The target is an immunoglobulin-like domain-containing protein from Bacteroidaceae, or possibly one domain of it: MRAITFYLFSLSILLMGCTEKTAKDTKNIADADTTVICSSESVLAGFYNLGTTTQMKVIQGHYTPDSKLIFAVVLNPQHFRLSYGYDWTLEKWEKNKWIRPKMKVTEFVYSDELIGPISDFLCLQFPIEHYEIALGRYRILTSVDNDREEIKLSAEFEIK

The starting design is a minibinder of 66 residues: MIPIYRFDDPGPVQYSALLTDDDGHSMPVVFEYLDESDDDEDAQLARVERLVERAYRRWLRRLAER

Backbone model:
């Protein structure tokens, strides 16, 4: 099997990304590199109370001012086919209200949108590197489309 | 009314449209279908038509804010 299947192994790598680096459930075009944390089913099991409605949660991790991405999961207990783009905003909790941090110089960017699979969850990646980030409490605001309506989603996280 | 184009060669199925406003501004949008197994072409197009309409409204709102 292992020696004779070089050809099939190569084809499998191409089709599946047989390493864990090529995520299968989600591919987030806005970020070139990874859904590795989300595609690990065992890692997500600890967050995996689907509840009854579409919700978003930031995946636990070590997020610092040098972090480039925030990883989030959208829980999909009603098994909608969800569509999503990267129309999102970042807010920081300061002085008893949510404010928007300053963005670094960022221009108008063309939006690629994804029509996702029907699955228990989706992985999203939010490139916070486009913002000036300090220590503190933050939230991400975005939306997904479930074929009939736009669902607004939010999730909090900390930069430590 | 907004023309939508479908591409599937090679790679995932994609739909594109060009959003235009009354002042001549334009923006291309692309929707990539990650899993087609449950939607035939008619269902795909119907969904993409709704998504194009949402993208258009978001884009117009952003233009008004600048």
């Amino acid at each position: 099997m292992r020696a004779i299947t070089f050809y099939l192994f190569s084809l499998s790598i191409l089709l599946m990304g047989c390493t864990e680096k090529t995520a299968k459930d989600t591919k987030n075009i806005a970020d070139a590199d990874t859904t590795v944390i989300c595609s690990s089913e065992s890692v997500l099991a600890g967050f995996y109370n689907l509840g009854t409605t579409t919700q978003m949660k930031v995946i636990q991790g070590h997020y610092t001012p040098d972090s480039k991405l925030i990883f989030a999961v959208v829980l999909n207990p009603q098994h909608f086919r969800l569509s999503y783009g990267y129309d999102w905003t970042l807010e920081k909790w300061e002085k008893n209200k949510w404010i928007r941090p300053k963005m670094k110089v960022t221009e108008f960017v063309y939006s690629d949108e994804l029509i996702g699979p029907i699955s228990d969850f989706l992985c999203l990646q939010f490139p916070i590197e486009h913002y000036e980030i300090a220590l503190g409490r933050y939230r991400i605001l975005t939306s997904v489309d479930n074929d009939r309506e736009e669902i607004k989603l939010s999730a909090e996280f900390e930069i430590k | 009314m907004i023309p939508i184009y479908r591409f599937d060669d090679p790679g995932p199925v994609q739909y594109s449209a060009l959003l235009t406003d009354d002042d001549g501004h334009s923006m291309p949008v692309v929707f990539e279908y990650l899993d087609e197994s449950d939607d035939d072409e008619d269902a795909q197009l119907a969904r993409v038509e709704r998504l194009v309409e949402r993208a258009y409204r978001r884009w117009l709102r952003r233009l008004a804010e600048r």

The site centres on a target strand, Glu113 to Ile115, which pairs backbone to backbone with the binder's third strand. The binder loop that follows reaches the target's Pro117 and Arg81, and the binder's helix lays arginines against acidic target residues, including Asp87, Asp145, Asp147 and Glu150. Residues numbered above 66 always belong to the target, and lower numbers are the binder's unless stated otherwise.

Every structure and every effect on binding described here is computed, not measured. Each variant is made from the template, meaning the best design so far, and is compared with it.

Arg54, on the helix, lies against Asp145 and Glu150 and forms salt bridges with them. Does R54F raise predicted binding? It doesn't; binding is about flat, and the template stays. Phe54 still rests on Asp145, while the binder shifts and loses some contact with Arg81. The salt bridges at position 54 seem dispensable in this pose.

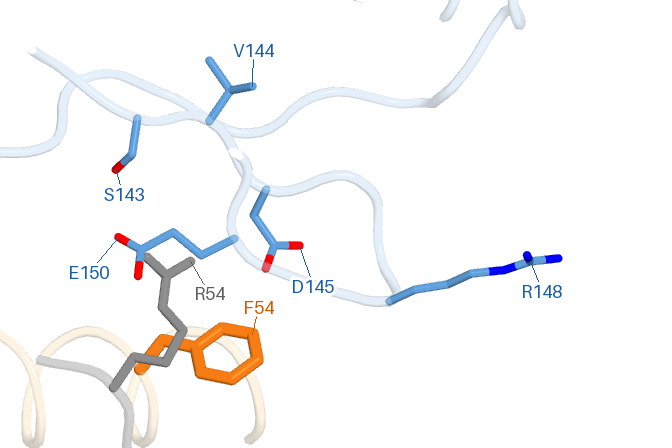
R54F beside target Asp145, Arg148 and Glu150, with the old side chain gray, the new one orange and target residues blue. Each close-up shows one of several predicted models, with close polar atoms joined by dashes; the description keeps to bonds found in a majority of the models.

Tyr33, on the third strand, sits against Arg81 and Ile115. Would Y33L hurt the binder's grip? Yes, it is predicted to weaken binding. The variant cannot be placed reliably on the target, so its contacts are unknown. Leucine may be a poor substitute for the broad ring and its polar tip.

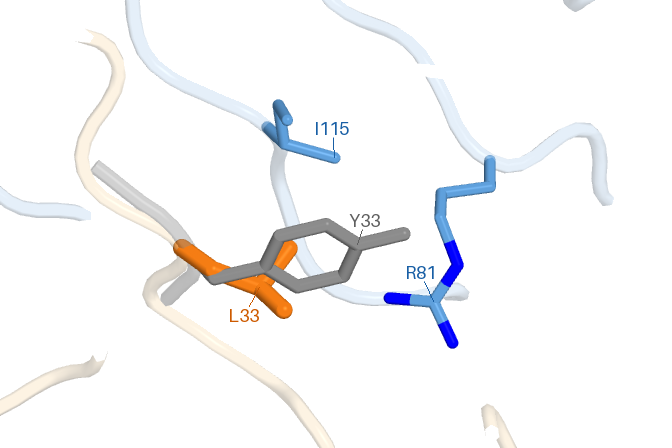
Y33L with target Arg81 and Ile115.

Leu34, just past that strand, nestles along Leu114 to Pro117 and shares a backbone hydrogen bond with Ile115. How does L34Y rate as a change to binding? Harmful, the prediction says. No dependable pose emerges, perhaps because a rigid ring fits badly where the backbones come so close.

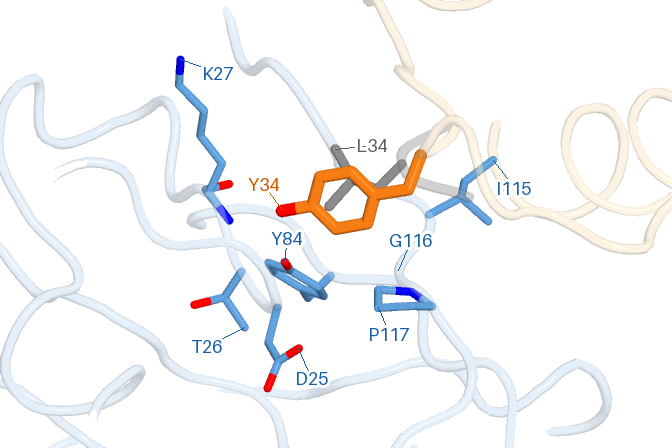
L34Y with target Tyr84, Ile115, Gly116 and Pro117.

L34F/R58S replaces the same leucine together with Arg58, which forms a salt bridge from the helix to Glu113. If the template acquires both, which way does binding move? Predicted binding goes down, and the pose is again uncertain. Either the ring or the missing charge could be responsible.

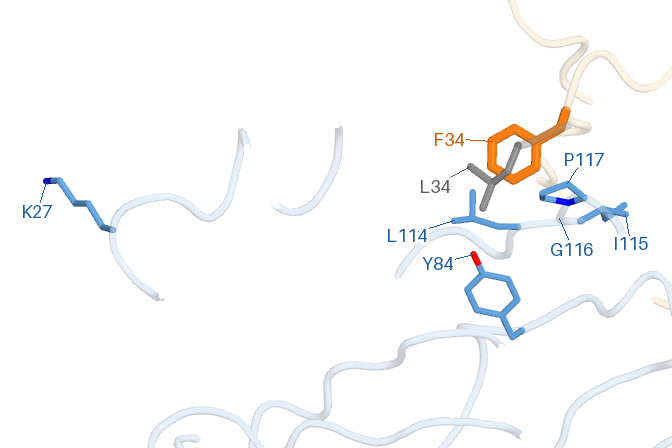
L34F with target Tyr84 and Leu114 to Pro117.

Val30 pairs its backbone with Glu113, and Asp39, in the loop, forms a salt bridge with Arg81. Does V30T/D39E raise predicted binding? It does, by a large margin, and this variant becomes the template. Thr30 keeps the strand pairing and adds a hydrogen bond to Asp112, while Glu39 only grazes Arg81. In the shifted pose, Asp35 trades its backbone hydrogen bond to Arg81 for a salt bridge.

Threonine has the branched, strand-friendly shape of valine but carries a hydroxyl, which plausibly suits an acidic neighbour. Because the mutations arrive together, however, neither can claim the gain alone.

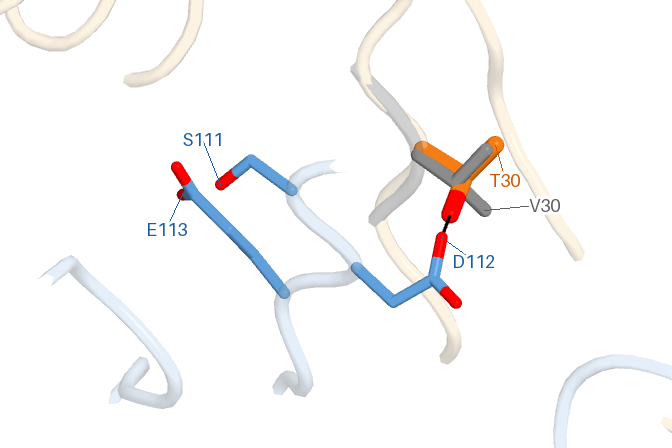
V30T with target Ser111, Asp112 and Glu113.

Arg47, on the helix, touches Ile115 and forms a salt bridge with Asp147, but it also presses against the like-charged Arg81. Would R47M loosen the binder's hold? Yes, weaker binding is expected. Met47 still touches Arg81 and Ile115 but lets go of Asp147, and Arg50 and Arg54 lose their bonds to that residue too. Holding Asp147 appears to be worth more than relieving the repulsion.

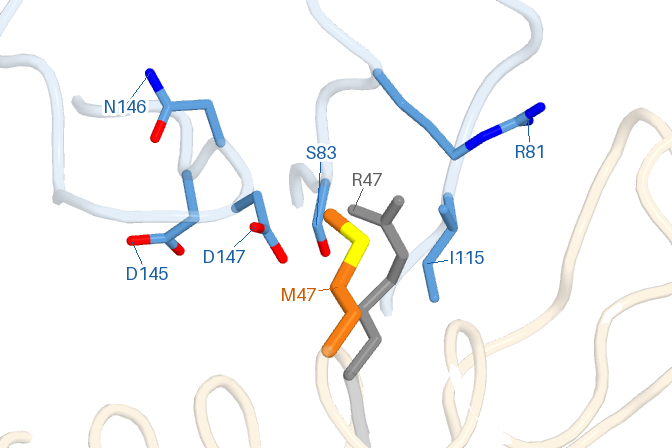
R47M with target Arg81, Ile115, Asp145 and Asp147.

Asp8 and Pro10 lie in a loop that makes no lasting contact with the target. How should D8P/P10G be rated? Most likely neutral for predicted binding, so it is not carried forward. Neither new residue engages the target. The pose moves, with Arg58 gaining a salt bridge to Asp145 and Phe31 leaving Ile115, and such gains and losses may cancel.

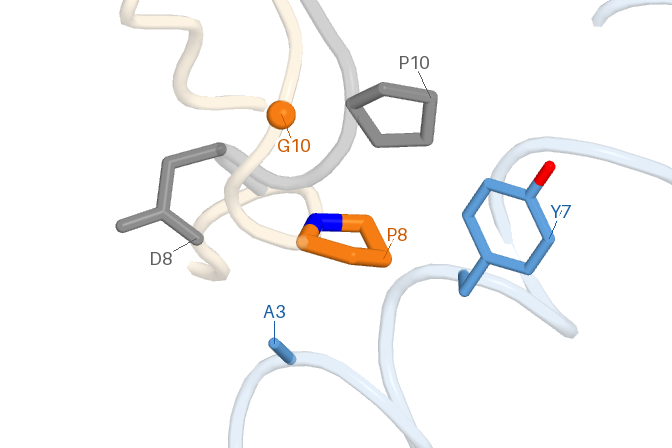
D8P/P10G with target Ala3 and Tyr7.

In this template, the Leu34 side chain touches Leu114 and Gly116, while Arg54 has a salt bridge to Asp145 and a hydrogen bond to the Asp147 backbone. Where would L34F/R54A send binding? Sharply downward, as computed. There is no trustworthy pose to inspect. A ring at position 34 and a much shorter side chain at 54 may disturb both parts of the interface, though their shares cannot be separated.

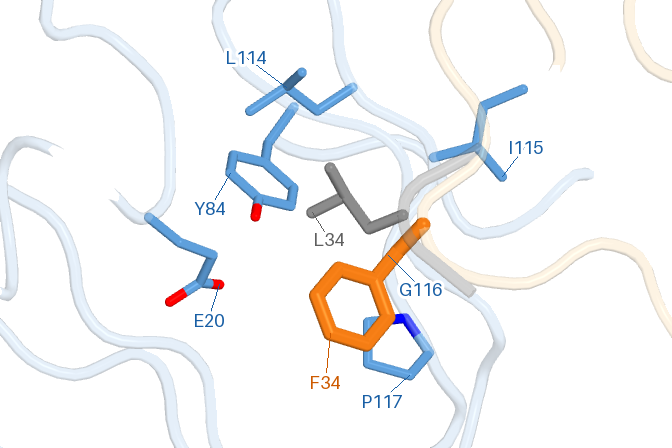
L34F with target Tyr84, Leu114, Ile115 and Pro117.

Asp9, like its neighbour Pro10, has no regular partner on the target. Does D9A/P10G improve predicted binding? It doesn't; it lowers it. Ala9 and Gly10 remain uninvolved, but the binder resettles, parting Thr30 from Asp112 and Pro28 from Tyr110 while gaining contacts elsewhere. A looser loop might act on the interface indirectly, although nothing at the mutated positions explains the drop.

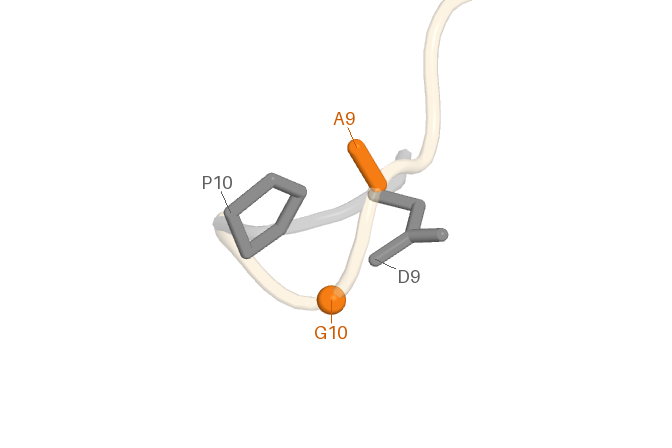
D9A/P10G, with no target residue near enough to draw.

Tyr33 now leans on Ile115 alone. Would Y33F, which removes just its hydroxyl, hurt the grip? Yes, modelled binding weakens. Phe33 still meets Ile115, but in the altered pose Phe31 slips off that residue and Pro28 leaves Tyr110, even as Thr30 gains a backbone bond to Ser111. The hydroxyl seems to matter, despite having no evident partner on the target.

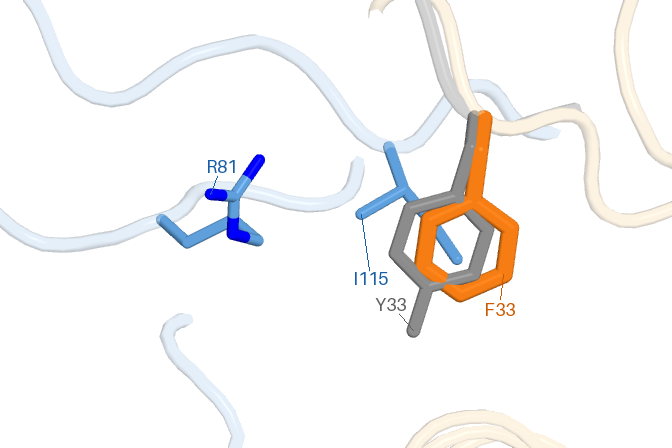
Y33F with target Arg81 and Ile115.

Glu32 pairs its backbone with Glu113 and Ile115, and Leu34 continues that pairing while touching Leu114 and Gly116. What is the verdict on E32G/L34H? Very harmful, by prediction, with no reliable placement on the target. Glycine tends to destabilize strands and histidine puts a polar ring in place of leucine, so either could undermine the pairing.

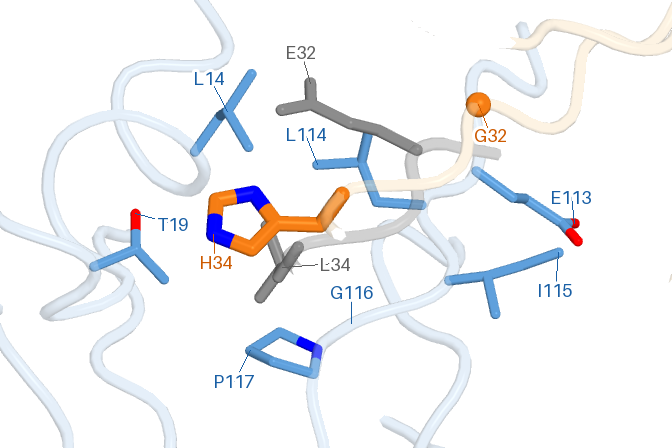
E32G/L34H with target Glu113 to Pro117.

Suppose the template takes on R54Y, replacing the arginine that holds Asp145 and the backbone of Asp147. Which direction does binding go? Downward, according to the prediction. Tyr54 rests on Asp145 without those polar bonds, and the binder shifts enough to separate Thr30 from Asp112. Since phenylalanine is tolerated here in the starting design, the cost may reflect either the newer pose or tyrosine's hydroxyl.

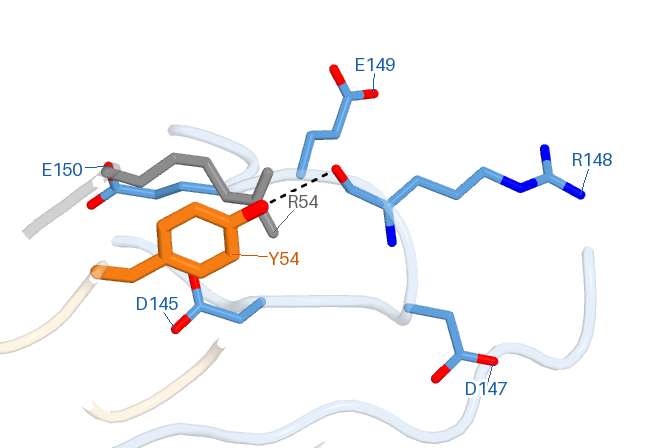
R54Y with target Asp145 and Asp147 to Glu150.

Y33F/L34V alters the ring that lies on Ile115 and shortens the side chain that meets Leu114 and Gly116. Does it raise predicted binding? No, it lowers it. Phe33 stays on Ile115, and Val34 keeps the backbone bond while touching Leu114 through Pro117, but Thr30 loses its bond to Asp112. Y33F is already unfavorable by itself, so valine need not be at fault.

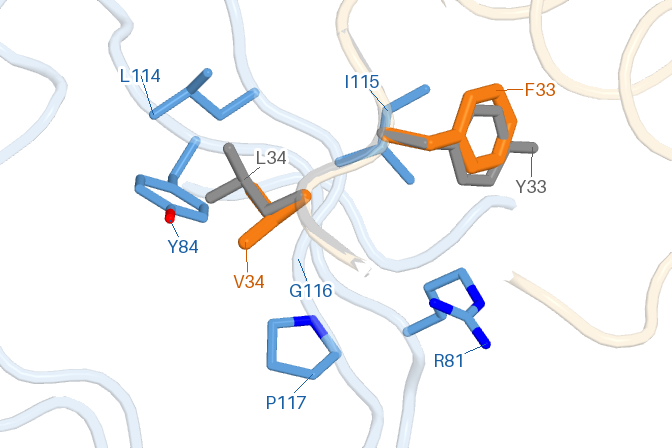
Y33F/L34V with target Arg81, Tyr84 and Leu114 to Pro117.

Glu39, in the loop, makes only glancing contact with Arg81. Would E39L weaken the binder's hold? No, it is predicted to improve it, and the variant becomes the template. Leu39 settles against Arg81, Asp38 forms a salt bridge with that arginine, and Asp35 returns from a salt bridge to a backbone hydrogen bond. Glu32 also regains Leu114.

Arginine has a hydrocarbon stem as well as a charged tip. A likely reading is that leucine supplies nonpolar contact while Asp38 answers the charge.

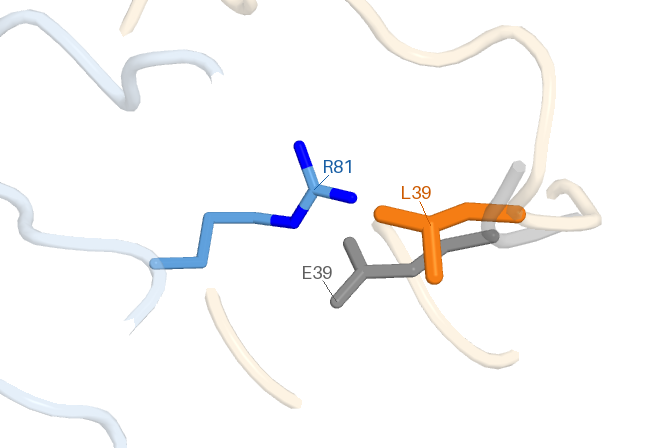
E39L with target Arg81.

Glu36 shares that loop but has no consistent contact with the target. How does E36A rate? Neutral, as far as predicted binding goes, and the template keeps its glutamate. Ala36 finds no partner either, and the pose holds, with some contacts exchanged elsewhere. This side chain probably contributes little to the interface.

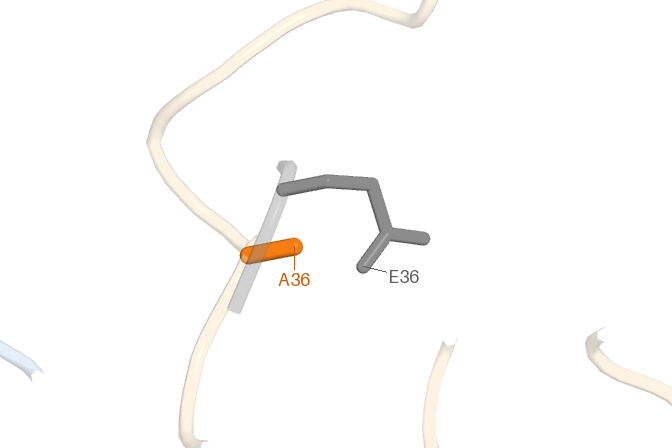
E36A, with no target residue close enough to show.

Val29, on the third strand, just brushes Ser111. If the template acquires V29T, where does binding head? Upward, in the prediction, and this mutation is carried forward. Thr29 is scarcely more engaged with Ser111, but the binder shifts so that Met27 replaces Pro28 against Tyr110 and Asp35 meets Pro117, while Leu34 leaves Leu114. The local contacts do not explain the gain, which may come from how the strand is seated.

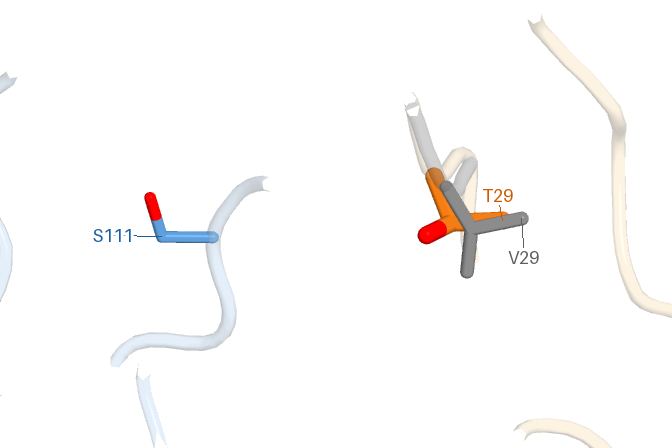
V29T with target Ser111.

Tyr33 still rests on Ile115, whereas Tyr56, on the helix, has no lasting partner on the target. Does Y33F/Y56R strengthen predicted binding? It doesn't; binding falls. Phe33 keeps Ile115, Arg56 stays out of the interface, and Leu34 recovers Leu114 as the pose moves. These contacts offer no clear cause, though the missing hydroxyl at position 33 is a reasonable suspect.

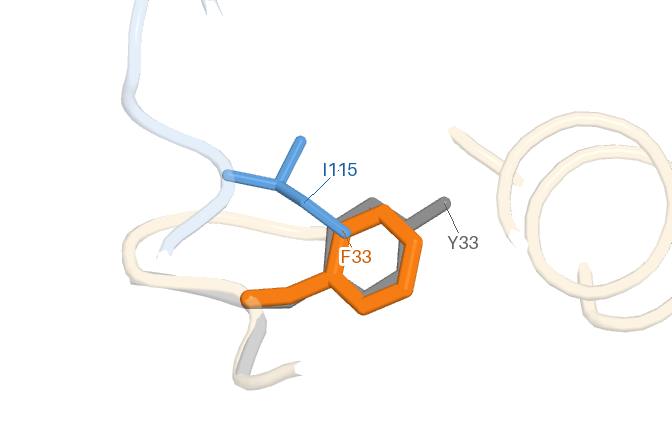
Y33F with target Ile115.

Would Y33F alone, at that same contact with Ile115, hurt the grip of a template that now carries Thr29 and Leu39? Yes, it is again expected to weaken binding. The pose shifts, but the ring stays on Ile115 and the other contacts persist. The hydroxyl may support the binder's own structure or suit a partly exposed position, though the contacts establish neither.

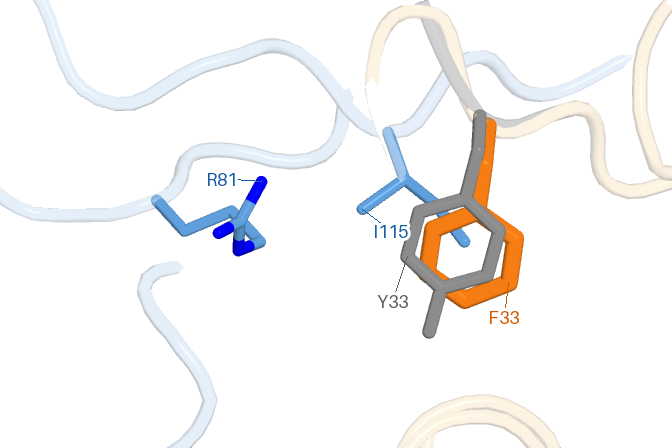
Y33F beside target Arg81 and Ile115.

Ser26 lies on the third strand without a regular target partner, and Tyr33 touches Ile115. How should S26A/Y33F be judged? Strongly harmful to predicted binding. Ala26 makes no stable contact and Phe33 remains on Ile115, so the interface does not account for the size of the loss. As Y33F alone costs less on this template, S26A probably adds to the damage, at least in this combination.

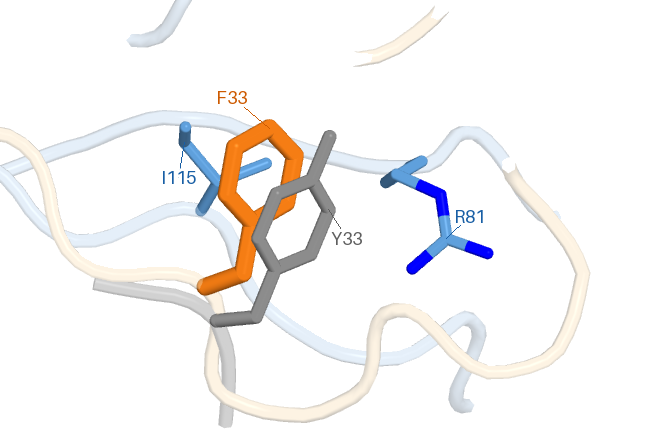
Y33F near target Arg81 and Ile115.

The best design overall carries V29T/V30T/D39L, with position 39 reached by way of glutamate. It is predicted to bind far better than the starting design, through a confidently modelled interface.

Its sequence is: MIPIYRFDDPGPVQYSALLTDDDGHSMPTTFEYLDESDLDEDAQLARVERLVERAYRRWLRRLAER

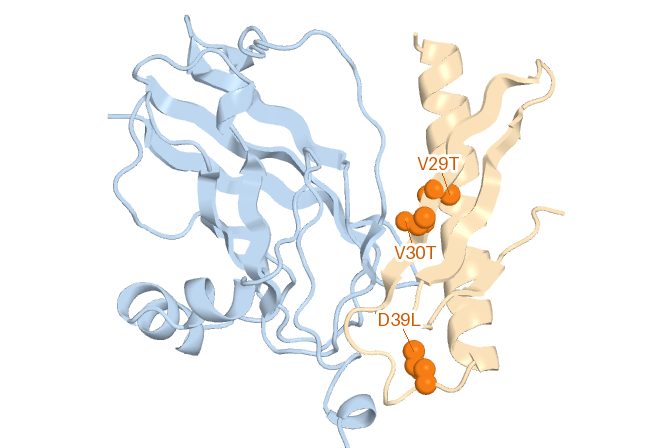
The whole final complex, with the target pale blue, the binder pale orange and the side chains changed by V29T/V30T/D39L as orange spheres.

For this target, the predictions favor a binder strand whose backbone, at positions 30, 32 and 34, pairs with the target's Glu113 and Ile115. They favor threonine at 29, and the best design also has threonine at 30, bonded to Asp112, although that mutation is never tested alone. Position 33 does best as tyrosine, lying on Ile115. Position 34 appears to suit an aliphatic side chain such as leucine, since every variant with a ring there lacks a reliable pose.

Around the target's Arg81, the preferred arrangement is a nonpolar leucine at 39, with Asp38 nearby to balance the charge. On the helix, Leu51 covers Ser83, Ile115 and Asp145, while arginines at 47, 50, 54, 58 and 62 meet the target's acidic residues. The case for arginine is clearest at 47 and mixed at 54. Position 58 changes only alongside another mutation, and 50, 51 and 62 are untested.

The predictions argue against leucine or phenylalanine at 33, rings at 34, and giving up the charge at 47. They also suggest caution with glycine in the pairing strand, and with mutations away from the interface, which can lower computed binding without touching the target.